# Nanobody variants against the radical SAM domain of MftC

The target was the radical SAM core domain of the mycofactocin maturase MftC from Mycobacterium ulcerans: LDAPICLTWELTYACNLACVHCLSSSGKRDPGELSTRQCQDIIDELERMQVFYVNIGGGEPTVRPDFWELVDYATAHHVGVKFSTNGVRINPEVAARLAASDCVDVQISLDGATAEVNDAVRGAGSFAMAVRALENLAAAGFADAKISVVVTRHNVGQLDDFAALADRYGATLRITRLRPSGRGADVWEELHPTAAQQVALYDWLVAKGERVLTGDS

The starting binder was a nanobody (VHH): EVQLVESGGGLVQPGGSLTLSCAASGFTSSFNLMAWYRQAPGKKRELVAYIYEDGDSRYMDSVKGRFTISRDNAKNSVYLQMNSLRAEDTAVYYCAKMDRVIGGGTLRLKKYWGQGTLVTVSS

Predicted structure:
């Protein structure tokens, strides 16, 4: 087999939101974060290794001041970028910049298909922020926008509404099941869908076929 | 194949009005977002306004209140009514259509461009 195709890179723990299920426990920038130059050195090494894509995660990567410079550097060095974002920095100018790039995949994170459900999880104003990002990406003609949803007992009733949002903004819906991880046990018990809801989710996914993406990378 | 043909550009005095038209053909999906962009000399192409199939529309701040985007779905056409024109509105105006296609095994948006129509605002 060839070299690794995709690597995950946690760029910063800083985040403008305090989500209920945030596994990174982010909010503050780590003083030991790599400098712009050090990040570019890593990208140079990824290029030499012929890595196709890097998944950028952490808190909210776009709040890092040099984030867009790093994305441009990576794509100029033949390393594709995939990142998840709450949408805070996806204004029309950024959306246009992303649409001009061939190698960037953007996932907009939602935990509800309405402000009421989403904001209870991700904070006040978070739904409007995410929808504005989706709208800006669609208006710019960005090709590879995705809505990323972790399914919980609170949002499983909104699956058709998530699909309608994706259709409205020309995005693809990606569904991930909440999983009991080592540090996610408390979150799992509060948020996991019931057995009946899990069956309904499965039936819904089968009915949607290839229109909806499932799982992680 | 999607084709976009703009018309209606020309020379107009400051404070004047023009209507741009764009006729589209070759739609392949139900997603139907159409937009006007413009490119002034020496500047990057910028979004001006866009409109969804249901008529819901958005405008950049620089044109809000002066420009109105509209569409006629029966004719597959989109229009830009430009009022109170200013010298800084001088640009080549491009019609764009976003369409949903399958590419690389996934569903994607593809943006299609017209050839552009020149609007000059000069006394």
């Amino acid at each position: 087999l060839d070299a690794p195709i995709c690597l995950t890179w946690e760029l910063t723990y800083a985040c403008n939101l305090a989500c209920v299920h945030c596994l990174s426990s982010s909010g503050k920038r780590d003083p030991g974060e790599l400098s712009t130059r050090q990040c570019q050195d890593i990208i140079d090494e990824l290029e030499r290794m012929q890595v196709f894509y890097v998944n950028i995660g952490g808190g909210e990567p776009t709040v890092r001041p040099d984030f867009w410079e790093l994305v441009d550097y990576a794509t100029a060095h033949h390393v594709g970028v995939k990142f998840s974002t709450n949408g805070v920095r996806i204004n029309p100018e950024v959306a246009a910049r992303l649409a001009a790039s061939d190698c960037v995949d953007v996932q907009i994170s939602l935990d509800g298909a309405t402000a009421e459900v989403n904001d209870a999880v991700r904070g006040a104003g978070s739904f409007a922020m995410a929808v504005r990002a989706l709208e800006n990406l669609a208006a710019a003609g960005f090709a590879d926008a995705k809505i990323s949803v972790v399914v919980t007992r609170h949002n499983v009733g909104q699956l058709d509404d998530f699909a309608a949002l994706a259709d409205r903004y020309g995005a693809t819906l990606r569904i991930t099941r909440l999983r009991p991880s080592g540090r996610g046990a408390d979150v799992w018990e509060e948020l996991h869908p019931t057995a009946a809801q899990q069956v309904a989710l499965y039936d819904w996914l089968v009915a949607k076929g290839e229109r909806v993406l499932t799982g992680d990378s | 194949e999607v084709q976009l043909v703009e018309s209606g550009g020309g020379l107009v005095q400051p404070g004047g009005s023009l209507t741009l038209s764009c006729a589209a053909s070759g739609f392949t999906s139900s997603f139907n977002l159409m937009a006007w962009y413009r490119q002034a000399p020496g500047k990057k192409r910028e979004l001006v306004a866009y409109i969804y199939e249901d008529g819901d529309s958005r405008y950049m701040d620089s044109v809000k209140g002066r420009f109105t985007i509209s569409r006629d779905n029966a004719k597959n056409s989109v229009y830009l009514q430009m009022n109170s024109l200013r010298a800084e509105d001088t640009a080549v105006y491009y019609c764009a259509k976003m369409d949903r296609v399958i590419g690389g095994g996934t569903l994607r948006l593809k943006k299609y461009w017209g050839q552009g129509t020149l609007v000059t605002v000069s006394s």

The site comprised two helical stretches of the target and the loops following them. One ran from Glu135 through a patch of small residues, Ala138 to Gly141, and on to Asp144. The other ran from Asp167, Arg168 and Tyr169 into Gly170, Ala171 and Thr172.

All structures and outcomes here came from comparing computer predictions, and none was measured. Numbering is sequential along each chain rather than by an antibody scheme. The starting design served as the first running best.

## 1. R100V

Arg100, in the binder's CDR3, formed a salt bridge with target Asp167, lay against Gly170 and hydrogen-bonded to the backbone of Ala171. With valine there, predicted binding was much weaker.

The variant could not be placed reliably on the target, so its contacts were unknown. Valine is short and has no charge or side-chain hydrogen-bond donor, so it presumably gave up both polar links.

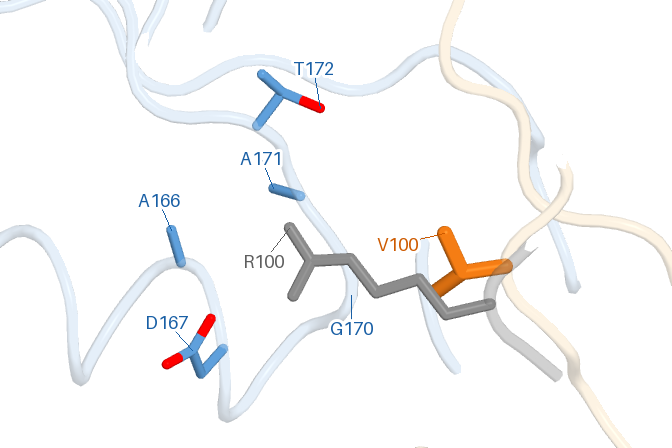
R100V overlaid on the earlier pose, with the old side chain in gray, the new one in orange and target residues, including Asp167, Gly170 and Ala171, in blue. Each close-up shows one of several predicted models, with close polar atoms joined by dashes; the discussion ignores those that don't recur across predictions.

## 2. M98L

Leucine replaced CDR3 Met98, which rested on target Ala139 and Gly141. Predicted binding weakened sharply.

No trustworthy pose emerged. Leucine is about as large and as hydrophobic as methionine, which points to shape as the likely problem: a branched side chain may fit less well against a surface made mostly of backbone.

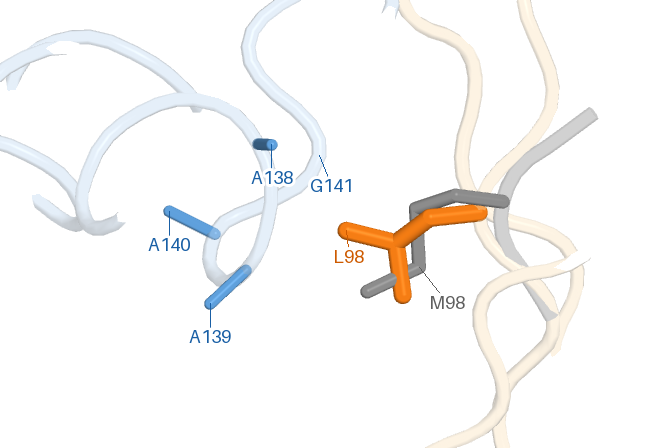
M98L superimposed on the earlier pose, beside target Ala138 to Gly141.

## 3. R100M

This variant put methionine in place of binder Arg100, the partner of target Asp167, Gly170 and Ala171. The result was far weaker predicted binding.

The binding geometry was uncertain. Methionine retains much of arginine's length and flexibility, so reach alone seemed insufficient without the charged, hydrogen-bonding tip.

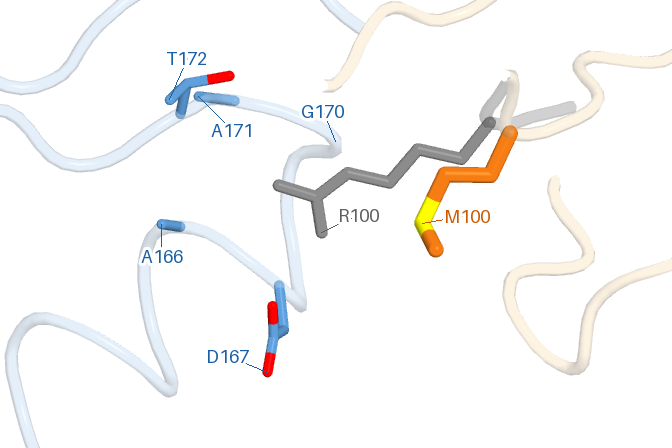
R100M laid onto the earlier pose, near target Asp167, Gly170 and Ala171.

## 4. R58Y

Arg58 in CDR2 leaned on target Glu135 and formed a salt bridge with it, while also sitting near the like-charged target Arg168. Changing it to tyrosine made predicted binding much weaker.

There was no dependable pose to inspect. Tyrosine would remove any repulsion from Arg168, but the attraction to Glu135 was probably worth more.

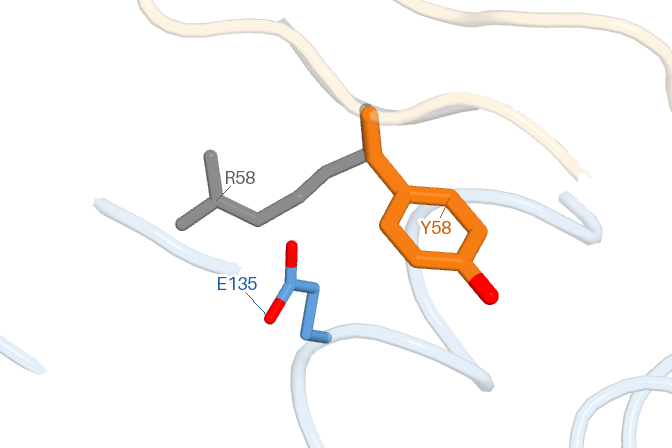
R58Y overlaid on the earlier pose, next to target Glu135.

## 5. R100Y

Tyrosine was next at binder position 100, where arginine linked target Asp167 and the Ala171 backbone across Gly170. Predicted binding was far weaker than for the running best.

The new side chain's contacts could not be established. Small, flexible and aromatic replacements had all fared badly, and all lacked the positive charge, suggesting that pairing with Asp167 mattered.

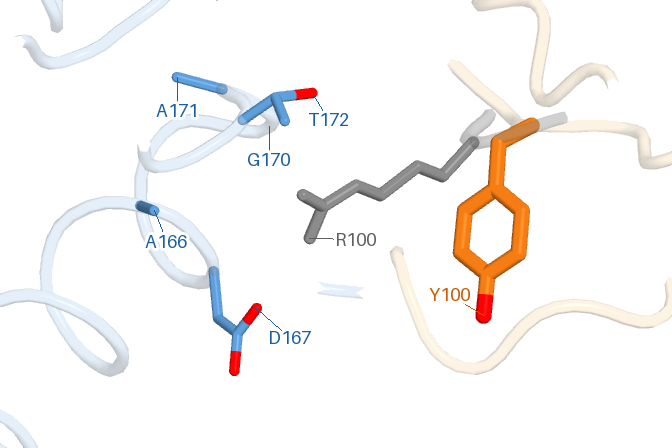
R100Y placed on the earlier pose, with target Asp167, Gly170 and Ala171.

## 6. F31W

Phe31 in CDR1, which lay against target Tyr169 and Gly170, became tryptophan. This weakened predicted binding considerably.

The modelled complex was too uncertain for contacts to be read. Glycine lets a ring come close to the target's backbone, and the larger indole may not have fitted the same space.

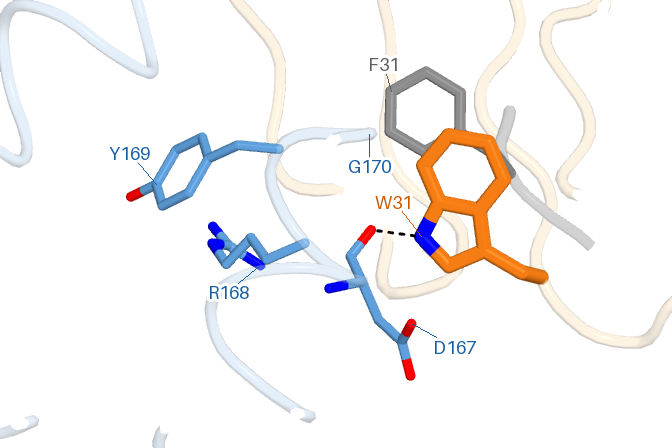
F31W beside target Asp167 to Gly170.

## 7. D54E

CDR2 Asp54 formed a salt bridge with target Arg168, and glutamate kept its charge while adding one methylene group. Predicted binding was weaker, though the drop was smaller than in the preceding variants.

No reliable pose showed whether the bridge survived. Charge alone was apparently not enough, perhaps because the longer side chain put the carboxylate in a less suitable position.

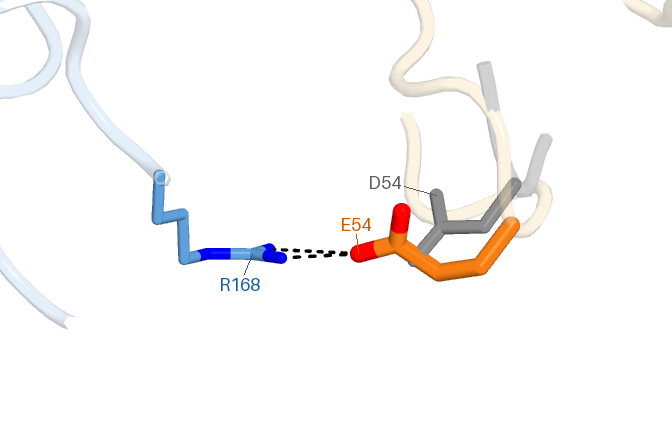
D54E next to target Arg168.

## 8. L33F

Leu33 in CDR1 touched target Ala138 and was exchanged for phenylalanine. Binding was predicted to be much weaker.

The variant's placement was unresolved. A contact with alanine implies a close approach to the helix, where a rigid ring could hold the two surfaces apart.

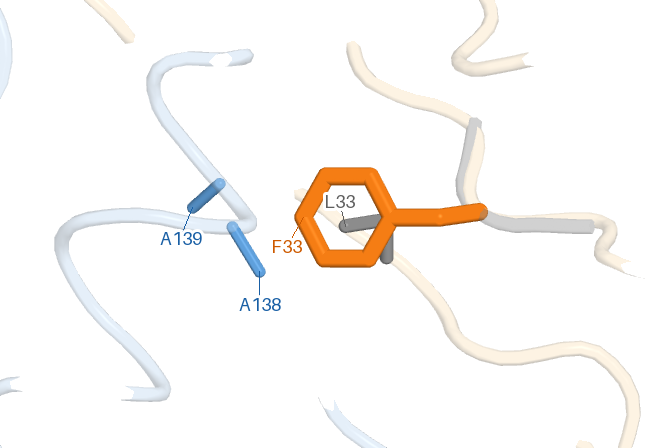
L33F superimposed on the earlier pose, by target Ala138 and Ala139.

## 9. Y52E

Glutamate took the place of CDR2 Tyr52, which sat against target Arg168 and Tyr169. Predicted binding became far weaker.

No convincing pose supported a new salt bridge to Arg168. Binder Asp54 and Asp56 already paired with that arginine, so a third acid may have crowded negative charge together while sacrificing the ring's packing.

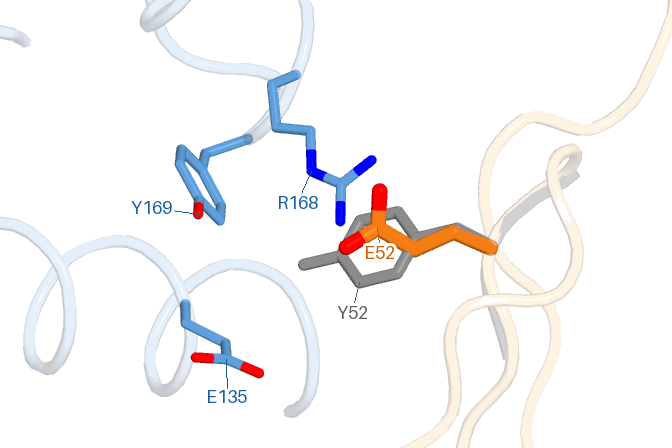
Y52E laid onto the earlier pose, among target Glu135, Arg168 and Tyr169.

## 10. M98A

Binder Met98, which covered target Ala139 and Gly141, was shortened to alanine. Much weaker predicted binding followed.

The structure was again uncertain. These small target residues have little side chain to offer, so the binder probably has to span the gap, and alanine would fall short.

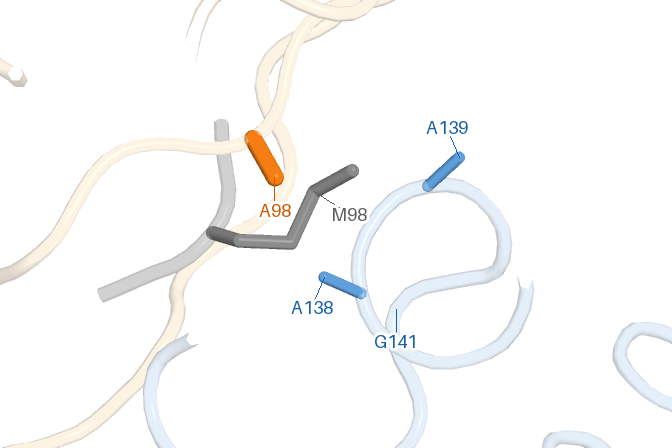
M98A with target Ala138, Ala139 and Gly141.

## 11. Y52A

This mutation put alanine at binder position 52, where tyrosine contacted target Arg168 and Tyr169. The variant was predicted to bind far more weakly.

It gave no reliable pose. Since alanine adds no charge, loss of the aromatic ring was the simplest explanation common to this result and Y52E.

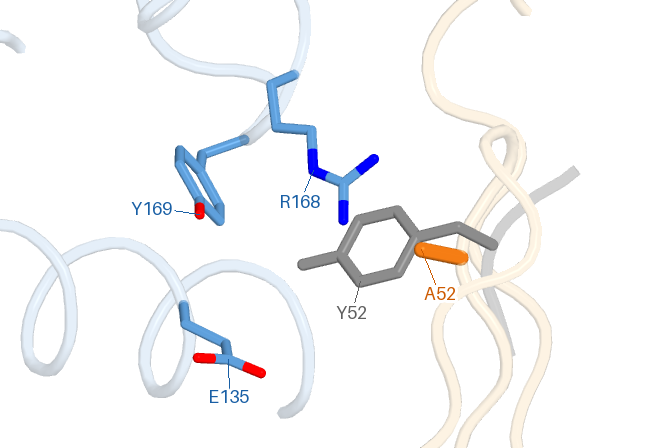
Y52A overlaid on the earlier pose, near target Glu135, Arg168 and Tyr169.

## 12. T106Y

Thr106 in CDR3 had no consistent contact with the target and was changed to tyrosine. Predicted binding was stronger, and the T106Y variant became the running best.

Tyr106 made no consistent target contact either, so the contacts did not explain the gain. An effect on the conformation of CDR3 was one untested possibility.

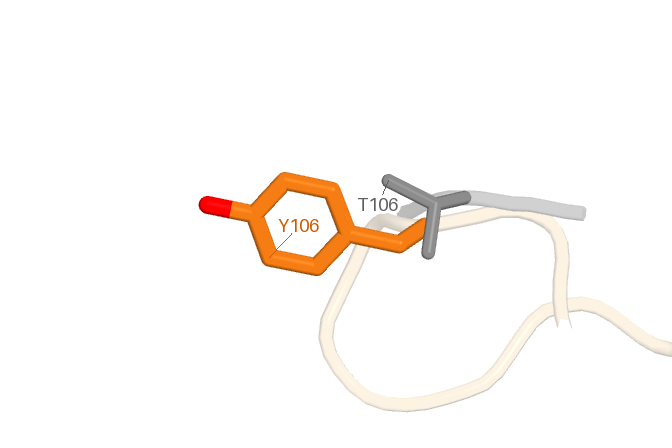
T106Y, with no target residue close enough to be drawn.

## 13. Y50N

On the T106Y background, asparagine replaced CDR2 Tyr50, which hydrogen-bonded to target Glu135 and packed against both Glu135 and Ala139. Predicted binding came out much weaker.

The new contacts could not be assigned. Asparagine can form hydrogen bonds, but it was probably too short to stand in for the tyrosine hydroxyl, and it has no ring to cover Ala139.

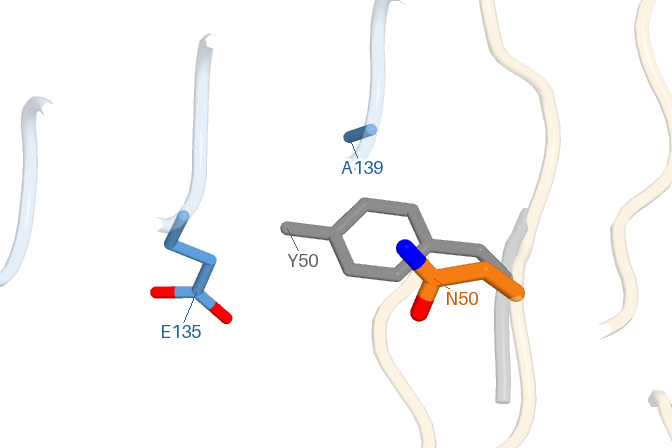
Y50N beside target Glu135 and Ala139.

## 14. Y52F

Binder Tyr52, lying against target Arg168 and Tyr169, became phenylalanine, which differs only in lacking the hydroxyl. Predicted binding was much stronger, making Y52F/T106Y the running best.

Phe52 kept both contacts and also packed against target Glu135. Elsewhere, binder Tyr106 now reached target Leu213, and binder Leu109 shifted its packing from target Gly141 and Ala143 toward Gly170.

Together with Y52E and Y52A, this suggested that the position needed a ring and did better without a polar tip. The hydroxyl may have been costly to bury or may have prevented closer seating.

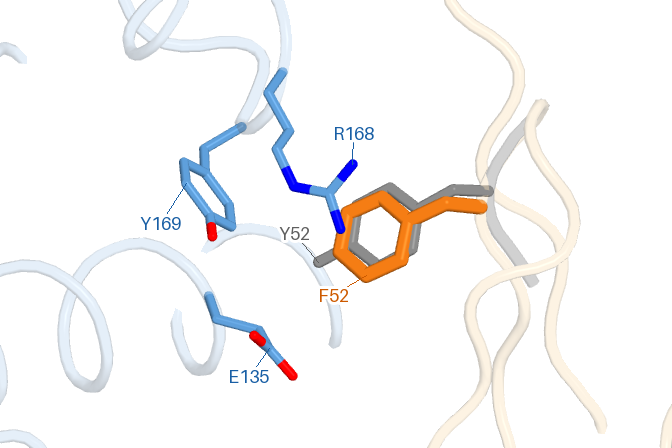
Y52F among target Glu135, Arg168 and Tyr169.

## 15. D54N

With Y52F/T106Y in place, binder Asp54, a salt-bridge partner of target Arg168, was changed to asparagine. Predicted binding weakened greatly.

No dependable complex was obtained. Asparagine has nearly the same shape but no charge, whereas glutamate had kept the charge and changed the length. Both properties seemed to matter, although the two mutations were made on different backgrounds.

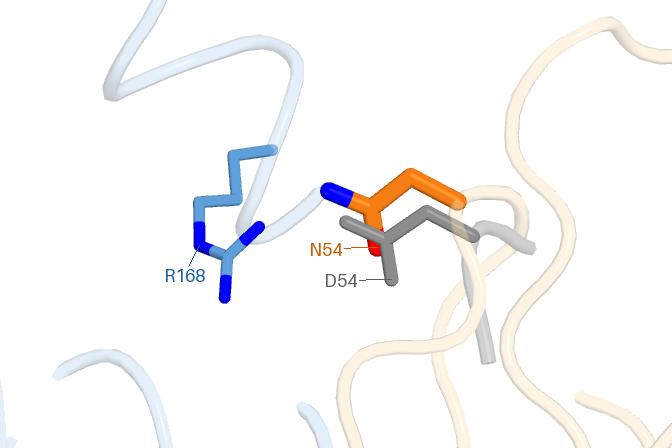
D54N next to target Arg168.

## 16. M98Y

Tyrosine was substituted for binder Met98, over target Ala139 and Gly141. Compared with the running best, predicted binding was far weaker.

The pose was unreliable, but the ring may simply have been too bulky. With alanine and leucine also disfavored, the position appeared to suit a long, unbranched, flexible side chain.

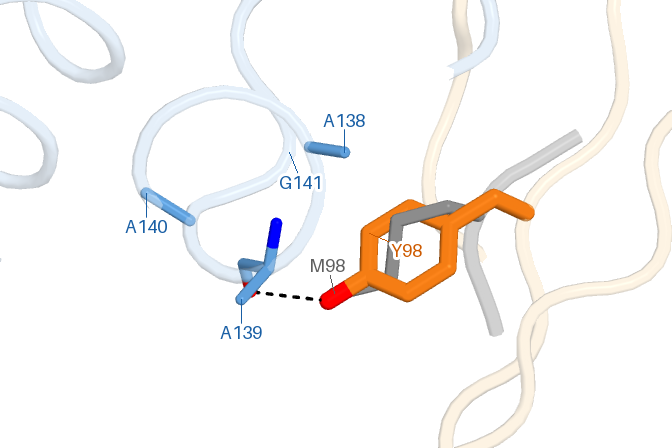
M98Y alongside target Ala138 to Gly141.

## 17. F31W

Tryptophan again replaced binder Phe31 against target Tyr169 and Gly170, this time in Y52F/T106Y. The prediction was for much weaker binding.

As before, the binder could not be positioned with confidence. The same result on two backgrounds suggested a local limit on ring size or shape.

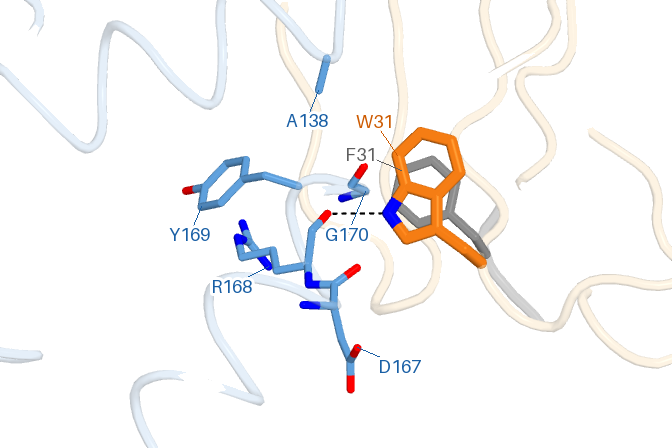
F31W with target Ala138 and Asp167 to Gly170.

## 18. R58Y

Binder Arg58, paired with target Glu135 and close to target Arg168, was changed to tyrosine in Y52F/T106Y. Predicted binding was far weaker, and the running best stayed as it was.

No reliable contacts could be read. The packing that binder Phe52 had added against Glu135 apparently did not make the salt bridge dispensable.

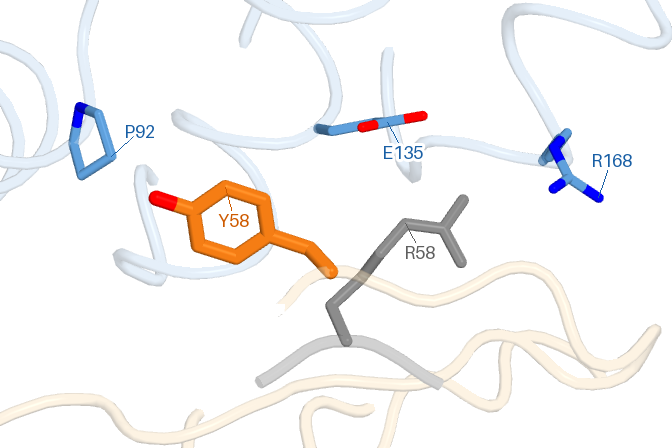
R58Y near target Pro92, Glu135 and Arg168.

## The overall best and what this target wants

The best design was Y52F/T106Y, with much stronger predicted binding than the start and an interface modelled with moderate confidence: EVQLVESGGGLVQPGGSLTLSCAASGFTSSFNLMAWYRQAPGKKRELVAYIFEDGDSRYMDSVKGRFTISRDNAKNSVYLQMNSLRAEDTAVYYCAKMDRVIGGGYLRLKKYWGQGTLVTVSS

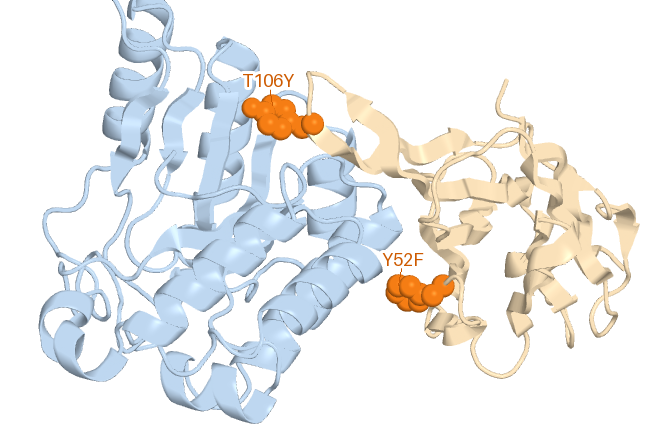
The whole final complex, with the target in pale blue, the binder in pale orange and the Y52F/T106Y side chains as orange spheres.

The predictions favored a complementary charge for each charged target residue at the site. That meant binder Arg100 for Asp167, Arg58 for Glu135, and Asp54 and Asp56 for Arg168, along with Arg108 for Asp144. Positions 56 and 108 were never varied, so their roles rested on modelled contacts alone.

Between those charges, the predictions favored closely fitted side chains. Binder Leu33, Tyr50 and the flexible Met98 covered the target's alanine-rich patch, while phenylalanines at binder positions 31 and 52 flanked target Tyr169. Binder Tyr37, Leu109 and Lys111, also untested, added hydrogen bonds to the target's backbone. Tyrosine was preferred to threonine at binder position 106, although its contact with target Leu213 appeared only after Y52F.

The changes to avoid in the binder, as far as these predictions went, were neutralizing positions 54, 58 or 100, lengthening Asp54, enlarging positions 31 or 33, removing the ring at 50 or 52, and replacing Met98 with a short, branched or aromatic residue.